# Substitutions in a minibinder against an HTH hxlR-type domain-containing protein

The target was an HTH hxlR-type domain-containing protein from Alphaproteobacteria.

Target sequence: MTQSDSPFPRRRAPLPVEECGAALASRLLSDRWTLLIVREGFYGVTRFDDMRADLGIPRSVLADRLDKLVEAGVFARQPYREEGARTRQAYVLTRAGWKLSLTVLALMQWGDEHLRGGKSSLDVTEKGTGKPLRVALVRDGDDFVRLSQVDYMPRNTGETGK

Starting minibinder sequence: MSEELEDELWDLMLDFLEHSEDLYDGIENGDEEAKEEYRGYMRRMRDLFKRGDPSLPLKSIYKLIKEFYNEFIGDDDDDFFDDDDF

Modelled complex:
């Protein structure tokens, strides 16, 4: 029935969702809050109330998403105490969670281009050289810039560089 | 910061984080062995941090660890724990 009406040859996805890394990652990351929470970790935000203030996310939703991210090994809990206060939990990126920073950068690049008219709100540069960076595919064996070599600077400060 | 140094910092931080709840419990209960183990982590982290400019998440983790040390262990006669890391 559907084949005779299609403007294109029929095609199915080449992998079932259970066998696709992107599909599996989406089970964790497809909620809009989850990616934004990972983004908070990318910027070094570790405290629950700071994440809540940045995102405007309901408290119970943030708690639930952080629990899931800890269970998945993206964040770990780190106790801390402010002067005169009870011990609280901070949330810090693991090495595995840090590697999701490339995913966040790719989304930001796409969003800047397609949703912000090509304006970038963050300068992504190589440490030491200051050369601008973009997310792209590299051939296996070719040189690339590692996440540890990347600096991030807000662009819309009104001041040049820095 | 070299890739090897960054990897070493991540490995140390992960090792610390896996043991941190036991260490915090021990320190809050006055366990001097737990305090000394925490100092050991602090020395190793500080030595690595002096050798480079680590990524922001590593700096944030280290800041939290240092704040707890200063609050609950604190020892002014150890120059490895001064404030000039950042």
């Amino acid at each position: 029935m559907t084949q005779s009406d299609s403007p294109f040859p029929r095609r199915r996805a080449p992998l079932p969702v259970e066998e696709c890394g992107a599909a599996l990652a989406s089970r964790l990351l497809s909620d809009r809050w989850t990616l934004l929470i990972v983004r908070e970790g990318f910027y070094g935000v570790t405290r629950f109330d700071d994440m809540r203030a940045d995102l405007g996310i309901p408290r119970s939703v943030l708690a639930d998403r952080l629990d899931k991210l800890v269970e998945a090994g993206v964040f770990a809990r780190q106790p801390y105490r402010e002067e005169g206060a009870r011990t609280r939990q901070a949330y810090v990126l693991t090495r595995a969670g840090w590697k999701l920073s490339l995913t966040v950068l790719a989304l930001m690049q796409w969003g800047d281009e397609h949703l912000r008219g090509g304006k970038s709100s963050l300068d992504v540069t190589e440490k030491g050289t200051g050369k601008p960076l973009r997310v792209a595919l590299v051939r296996d064996g070719d040189d690339f810039v590692r996440l540890s070599q990347v600096d991030y600077m807000p662009r819309n400060t009104g001041e040049t560089g820095k | 910061m070299s890739e090897e140094l960054e990897d070493e910092l991540w490995d140390l931080m992960l090792d610390f984080l896996e043991h941190s709840e036991d260490l915090y419990d021990g320190i809050e209960n006055g366990d001097e062995e737990a305090k000394e183990e925490y100092r050991g982590y602090m020395r190793r982290m500080r030595d690595l941090f002096k050798r480079g400019d680590p990524s922001l998440p590593l700096k944030s983790i280290y800041k939290l660890i240092k704040e707890f040390y200063n609050e609950f262990i604190g020892d002014d006669d150890d120059d490895f724990f001064d404030d000039d890391d950042f």

All structures and effects on binding were predicted computationally, and none was measured.

## Step 1: p.Glu28Asp + p.Leu56Ala

The binder substitutions p.Glu28Asp + p.Leu56Ala were predicted to be neutral and were not kept. They shortened an acidic side chain in helix 1 and a hydrophobic one in helix 3. Neither the starting design nor this variant could be placed reliably on the target.

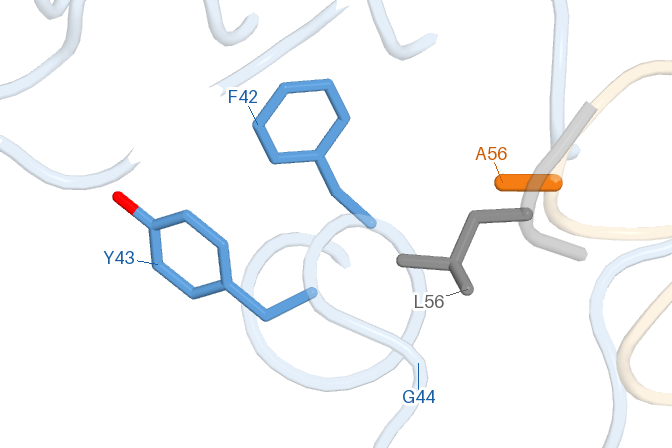
Close-up of p.Leu56Ala with target Phe42, Tyr43 and Gly44, showing the old side chain in gray, the new one in orange and target residues in blue. Dashes in these pictures mark polar contacts in a single prediction; the discussion ignores those that don't recur across predictions.

## Step 2: p.Tyr24Arg

Predicted affinity was lower with p.Tyr24Arg, which exchanged an aromatic ring in helix 1 for a flexible, positively charged side chain. The binding mode remained uncertain, so no contact could explain the decline.

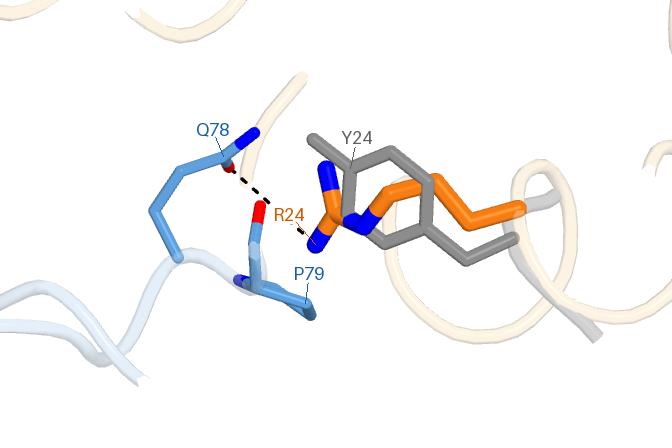
Close-up of p.Tyr24Arg with target Gln78 and Pro79.

## Step 3: p.Leu17Lys

The substitution p.Leu17Lys was expected to hurt. It put a charge at a hydrophobic position in helix 1, but again there was no dependable complex to interpret.

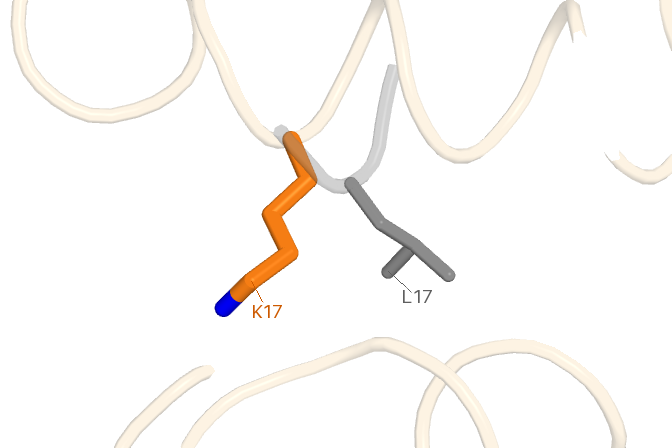
Close-up of p.Leu17Lys, with the old binder overlaid on the new pose and no target residue near enough to draw.

## Step 4: p.Glu28Lys + p.Leu64Met

The pair p.Glu28Lys + p.Leu64Met was predicted to be deleterious, leaving the starting design as the running best. The charge reversal in helix 1 could not be separated from the more flexible side chain in helix 3, and the binder's placement stayed unresolved.

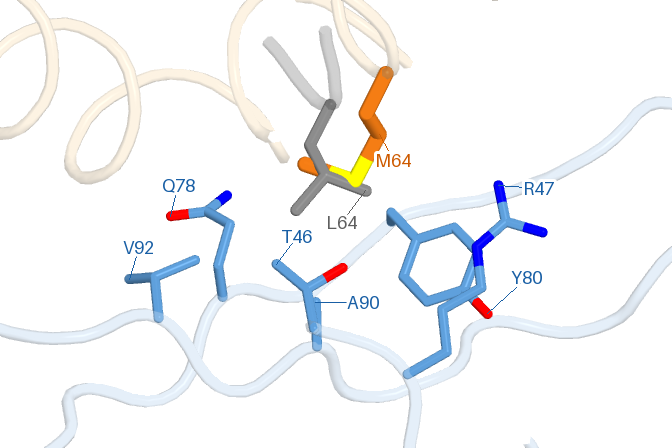
Close-up of p.Leu64Met with target Thr46, Arg47, Gln78, Tyr80, Ala90 and Val92.

## Step 5: p.Leu56Gln + p.Ile61Phe

With p.Leu56Gln + p.Ile61Phe, the design was predicted to bind far more tightly and became the running best. A defined binding mode emerged, with both of these helix 3 residues at the interface. Binder Gln56 hydrogen-bonded to the backbone of target Gly41 and Phe42 and rested against target Gly44, while binder Phe61 lay against target Gln78.

Glutamine's amide can form hydrogen bonds unavailable to a leucine side chain, and phenylalanine offers a broad packing face. Either or both may have produced the gain.

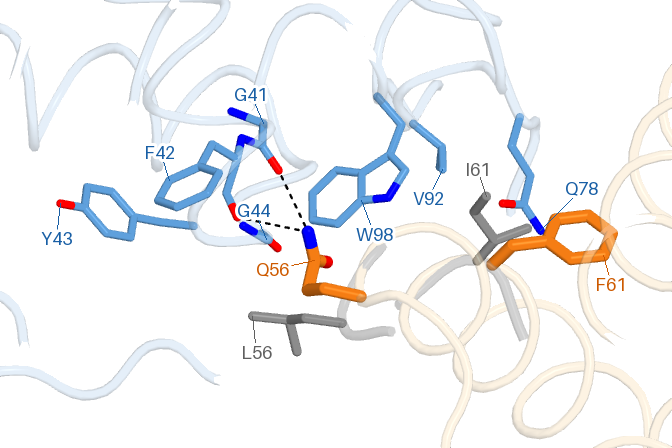
Close-up of p.Leu56Gln + p.Ile61Phe with target residues including Gly41, Phe42, Gly44 and Gln78.

## Step 6: p.Ser55Asn

The loop substitution p.Ser55Asn left predicted affinity about unchanged and was not adopted. Binder Ser55 had both touched and hydrogen-bonded to target Trp98, whereas asparagine kept only the packing. New contacts elsewhere, including binder Phe61 with target Val92, may have offset the lost bond.

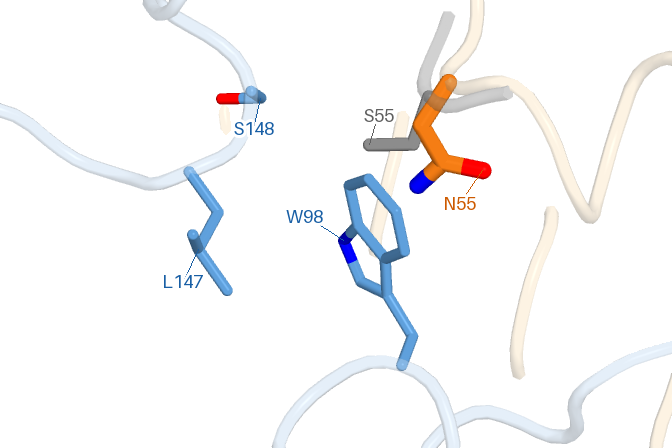
Close-up of p.Ser55Asn with target Trp98, Leu147 and Ser148.

## Step 7: p.Glu6His + p.Glu28Ile

Together, p.Glu6His + p.Glu28Ile in helix 1 were predicted to destabilize the complex and were discarded. Binder His6 kept the contact with target Ser148 and added one with target Trp98. Binder Ile28 still touched target Arg81 but could not form the glutamate's salt bridge to it, and binder Ser55 and Gln56 lost hydrogen bonds. These polar losses plausibly outweighed the new contacts, although neither substitution was tested alone.

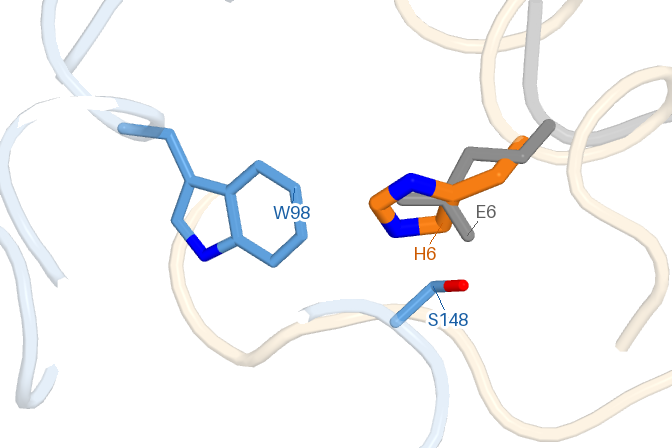
Close-up of p.Glu6His with target Trp98 and Ser148.

## Step 8: p.Leu14Glu

Predicted affinity was higher with p.Leu14Glu, which was carried forward. Binder Leu14, in helix 1, had made no consistent contact with the target, whereas glutamate formed a salt bridge with target Arg95. Pairing an unused position with a nearby charge probably explained the gain, despite the loss of a hydrogen bond from the backbone of binder Asp7 to the same arginine.

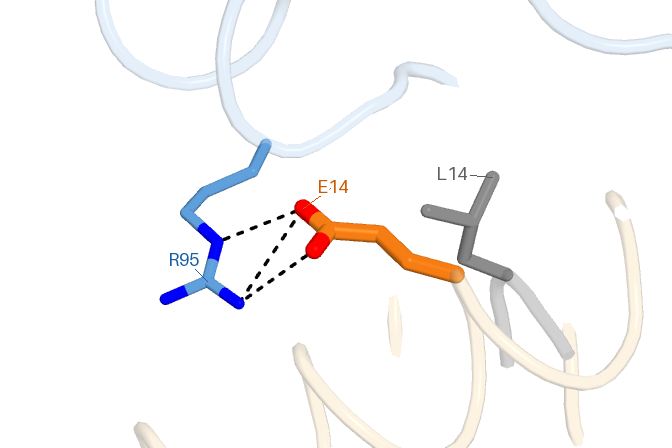
Close-up of p.Leu14Glu with target Arg95.

## Step 9: p.Ile65Ala + p.Phe68Thr

The helix 3 pair p.Ile65Ala + p.Phe68Thr was predicted to be beneficial and joined the running best. Binder Ile65 had packed against target Gln78, which alanine only grazed. Binder Phe68 had rested on target Pro79, whereas threonine met target Tyr80 and hydrogen-bonded to the backbone of target Arg81.

Helix 1 contacts also shifted: binder Met13, Leu17 and Ser20 settled against target Val92, Gln78 and Pro79, respectively, and binder Tyr24 lost its hydrogen bond to target Gln78. Smaller side chains may have let both helices fit the target's strands better, but their separate contributions were unknown.

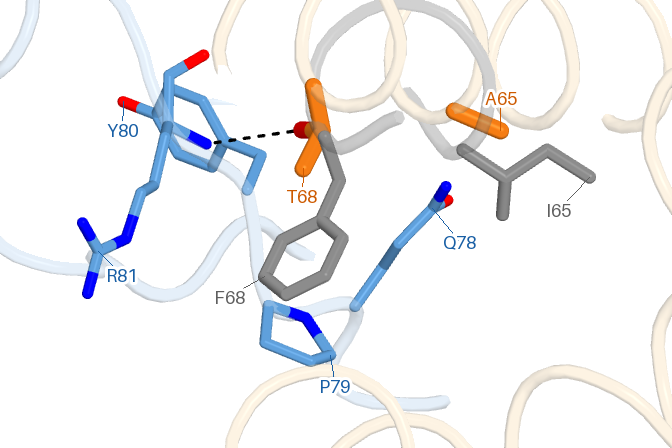
Close-up of p.Ile65Ala + p.Phe68Thr with target Gln78, Pro79, Tyr80 and Arg81.

## Step 10: p.Glu21Asn + p.Ile73Val

The combination p.Glu21Asn + p.Ile73Val was expected neither to help nor to hurt, and the running best stood. Binder Glu21 in helix 1 had only brushed target Pro79 and Gln89, and asparagine remained similarly peripheral. Binder position 73 in helix 3 made no lasting contact with either side chain.

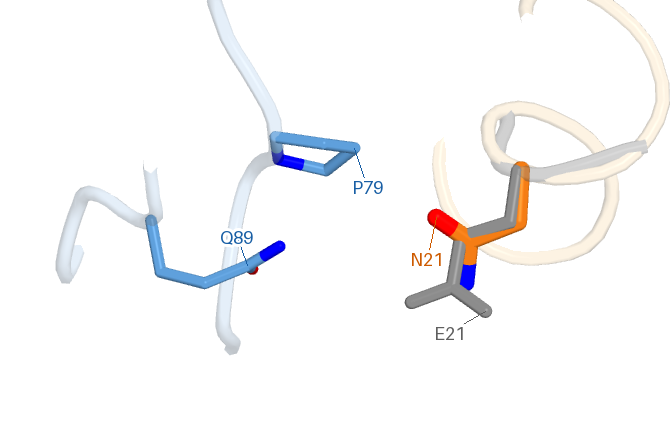
Close-up of p.Glu21Asn with target Pro79 and Gln89.

## Step 11: p.Phe61Pro

The p.Phe61Pro variant was predicted to bind more weakly and was dropped. Binder position 61 kept its backbone hydrogen bond to target Gln78, but its packing moved from that residue to target Val92, which lost contact with binder Met13. Removing the aromatic face may have been costly. Proline also lacks a backbone amide hydrogen and could have strained helix 3.

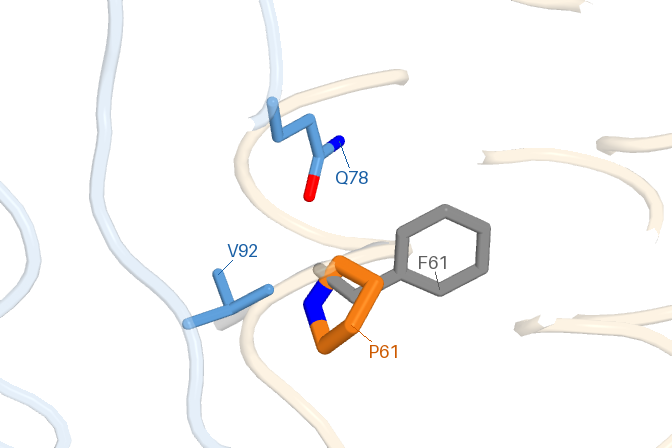
Close-up of p.Phe61Pro with target Gln78 and Val92.

## Step 12: p.Glu21Asn + p.Phe61Pro

Combining p.Glu21Asn + p.Phe61Pro also gave lower predicted affinity than the running best. Binder Asn21 stayed at the margin of the interface, and binder Pro61 again packed against target Val92 instead of Gln78. Given steps 10 and 11, the proline was the likelier cause.

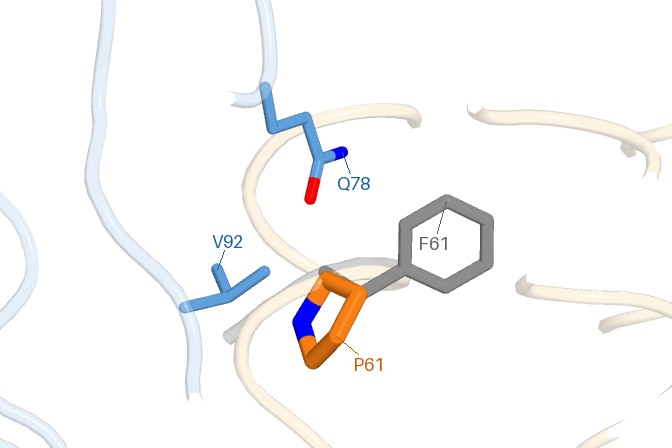
Close-up of p.Phe61Pro in the double variant, with target Gln78 and Val92.

## Step 13: p.Glu28Val + p.Ser60Ile

The pair p.Glu28Val + p.Ser60Ile was predicted to be deleterious and was not retained. Valine at binder position 28 lost the salt bridge to target Arg81 and made no stable contact in its place. In helix 3, binder Ile60 pressed against target Gly44 and Thr46, which serine had scarcely reached. As in step 7, the decline accompanied removal of the acid facing target Arg81.

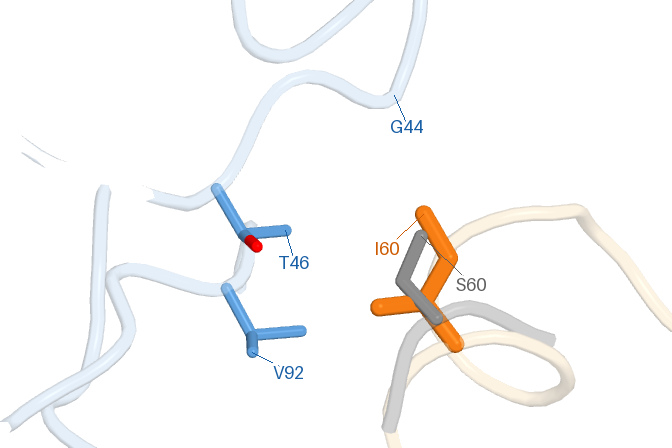
Close-up of p.Ser60Ile with target Gly44, Thr46 and Val92.

## Step 14: p.Pro57Ala + p.Phe61Pro

The helix 3 substitutions p.Pro57Ala + p.Phe61Pro were predicted to destabilize the complex and were set aside. Binder Pro57 had contacted target Leu93 and Trp98, but alanine reached only the tryptophan, which also lost its hydrogen bond with binder Ser55 and its packing with binder Gln56. Binder Pro61 behaved as before. Because it was unfavorable alone, the alanine's effect remained unclear.

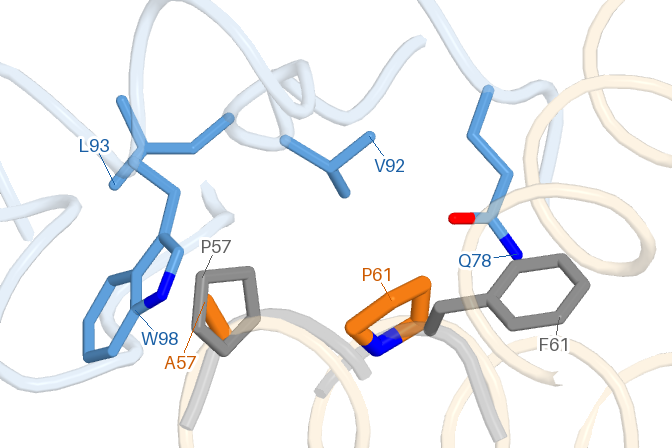
Close-up of p.Pro57Ala + p.Phe61Pro with target Gln78, Val92, Leu93 and Trp98.

## Step 15: p.Ser60Ile

On its own, p.Ser60Ile was predicted to be neutral and was not kept. Isoleucine again added packing against target Gly44 and Thr46, and binder Gln56 gained hydrogen bonds, but binder Leu64 lost contact with target Thr46 and Ala90. These changes appeared to cancel, pointing to p.Glu28Val as the main liability in step 13.

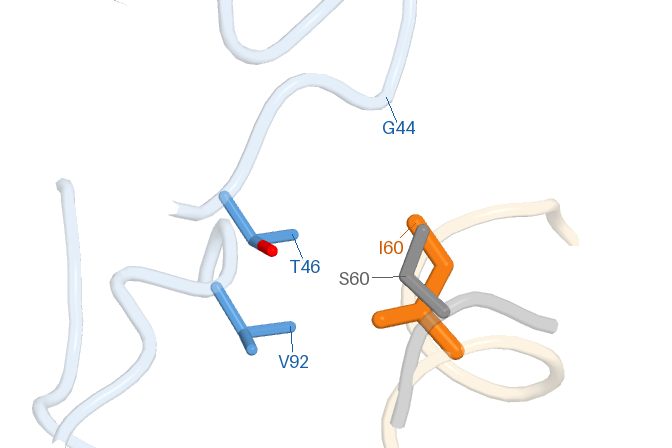
Close-up of p.Ser60Ile alone, with target Gly44, Thr46 and Val92.

## Step 16: p.Glu14Asp + p.Ala65Ile

Predicted affinity was far lower with p.Glu14Asp + p.Ala65Ile. The shorter binder Asp14 still formed a salt bridge with target Arg95, and binder Ile65, like alanine, only skimmed target Gln78, so direct contacts did not explain the large drop.

Target Gln78 did lose its hydrogen bond with the backbone of binder Phe61 and regain the one with binder Tyr24, partly reversing step 9. Bulk at binder position 65 may therefore have disturbed the fit, although a cost from the shorter acid could not be excluded.

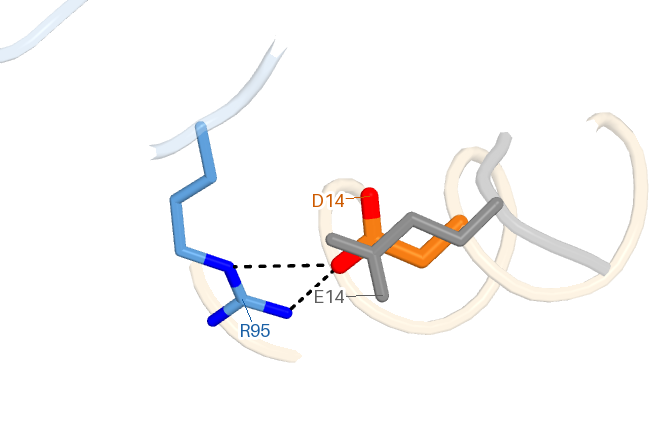
Close-up of p.Glu14Asp with target Arg95.

## Final design and the features the predictions favored

The best design carried p.Leu14Glu + p.Leu56Gln + p.Ile61Phe + p.Ile65Ala + p.Phe68Thr, from steps 5, 8 and 9. It was predicted to bind far more tightly than the starting design, through a confidently modelled interface.

Final sequence: MSEELEDELWDLMEDFLEHSEDLYDGIENGDEEAKEEYRGYMRRMRDLFKRGDPSQPLKSFYKLAKETYNEFIGDDDDDFFDDDDF

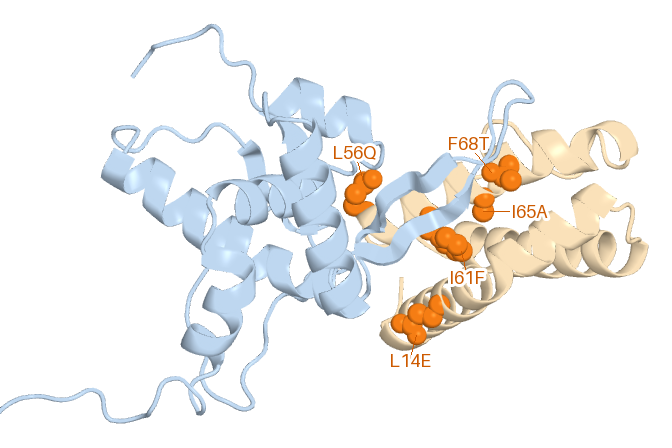
The final complex, with the target in pale blue, the binder in pale orange and side chains that differ from the start as orange spheres.

The predictions favored acidic side chains opposite the target's basic residues. The evidence was strongest for binder Glu14 with target Arg95 and binder Glu28 with target Arg81. Binder Asp7 and Asp11 also paired with target Arg95, and binder Glu3, Asp53 and Glu67 with target Arg146, Lys127 and Arg47, respectively, though these positions were never varied.

Along the target's Gln78 to Arg81 segment, the favored binder combined aromatic Phe61 and hydrophobic Leu17 and Leu64 with small Ala65 and hydrogen-bonding Tyr24 and Thr68. A second patch, around target Trp98, took packing from binder Trp10, Gln56 and Pro57 and a hydrogen bond from binder Ser55.

The predictions disfavored proline at binder position 61, variants with hydrophobic replacements for binder Glu28, and especially a shorter acid at position 14 combined with renewed bulk at position 65. Added packing at binder position 60 brought no predicted benefit.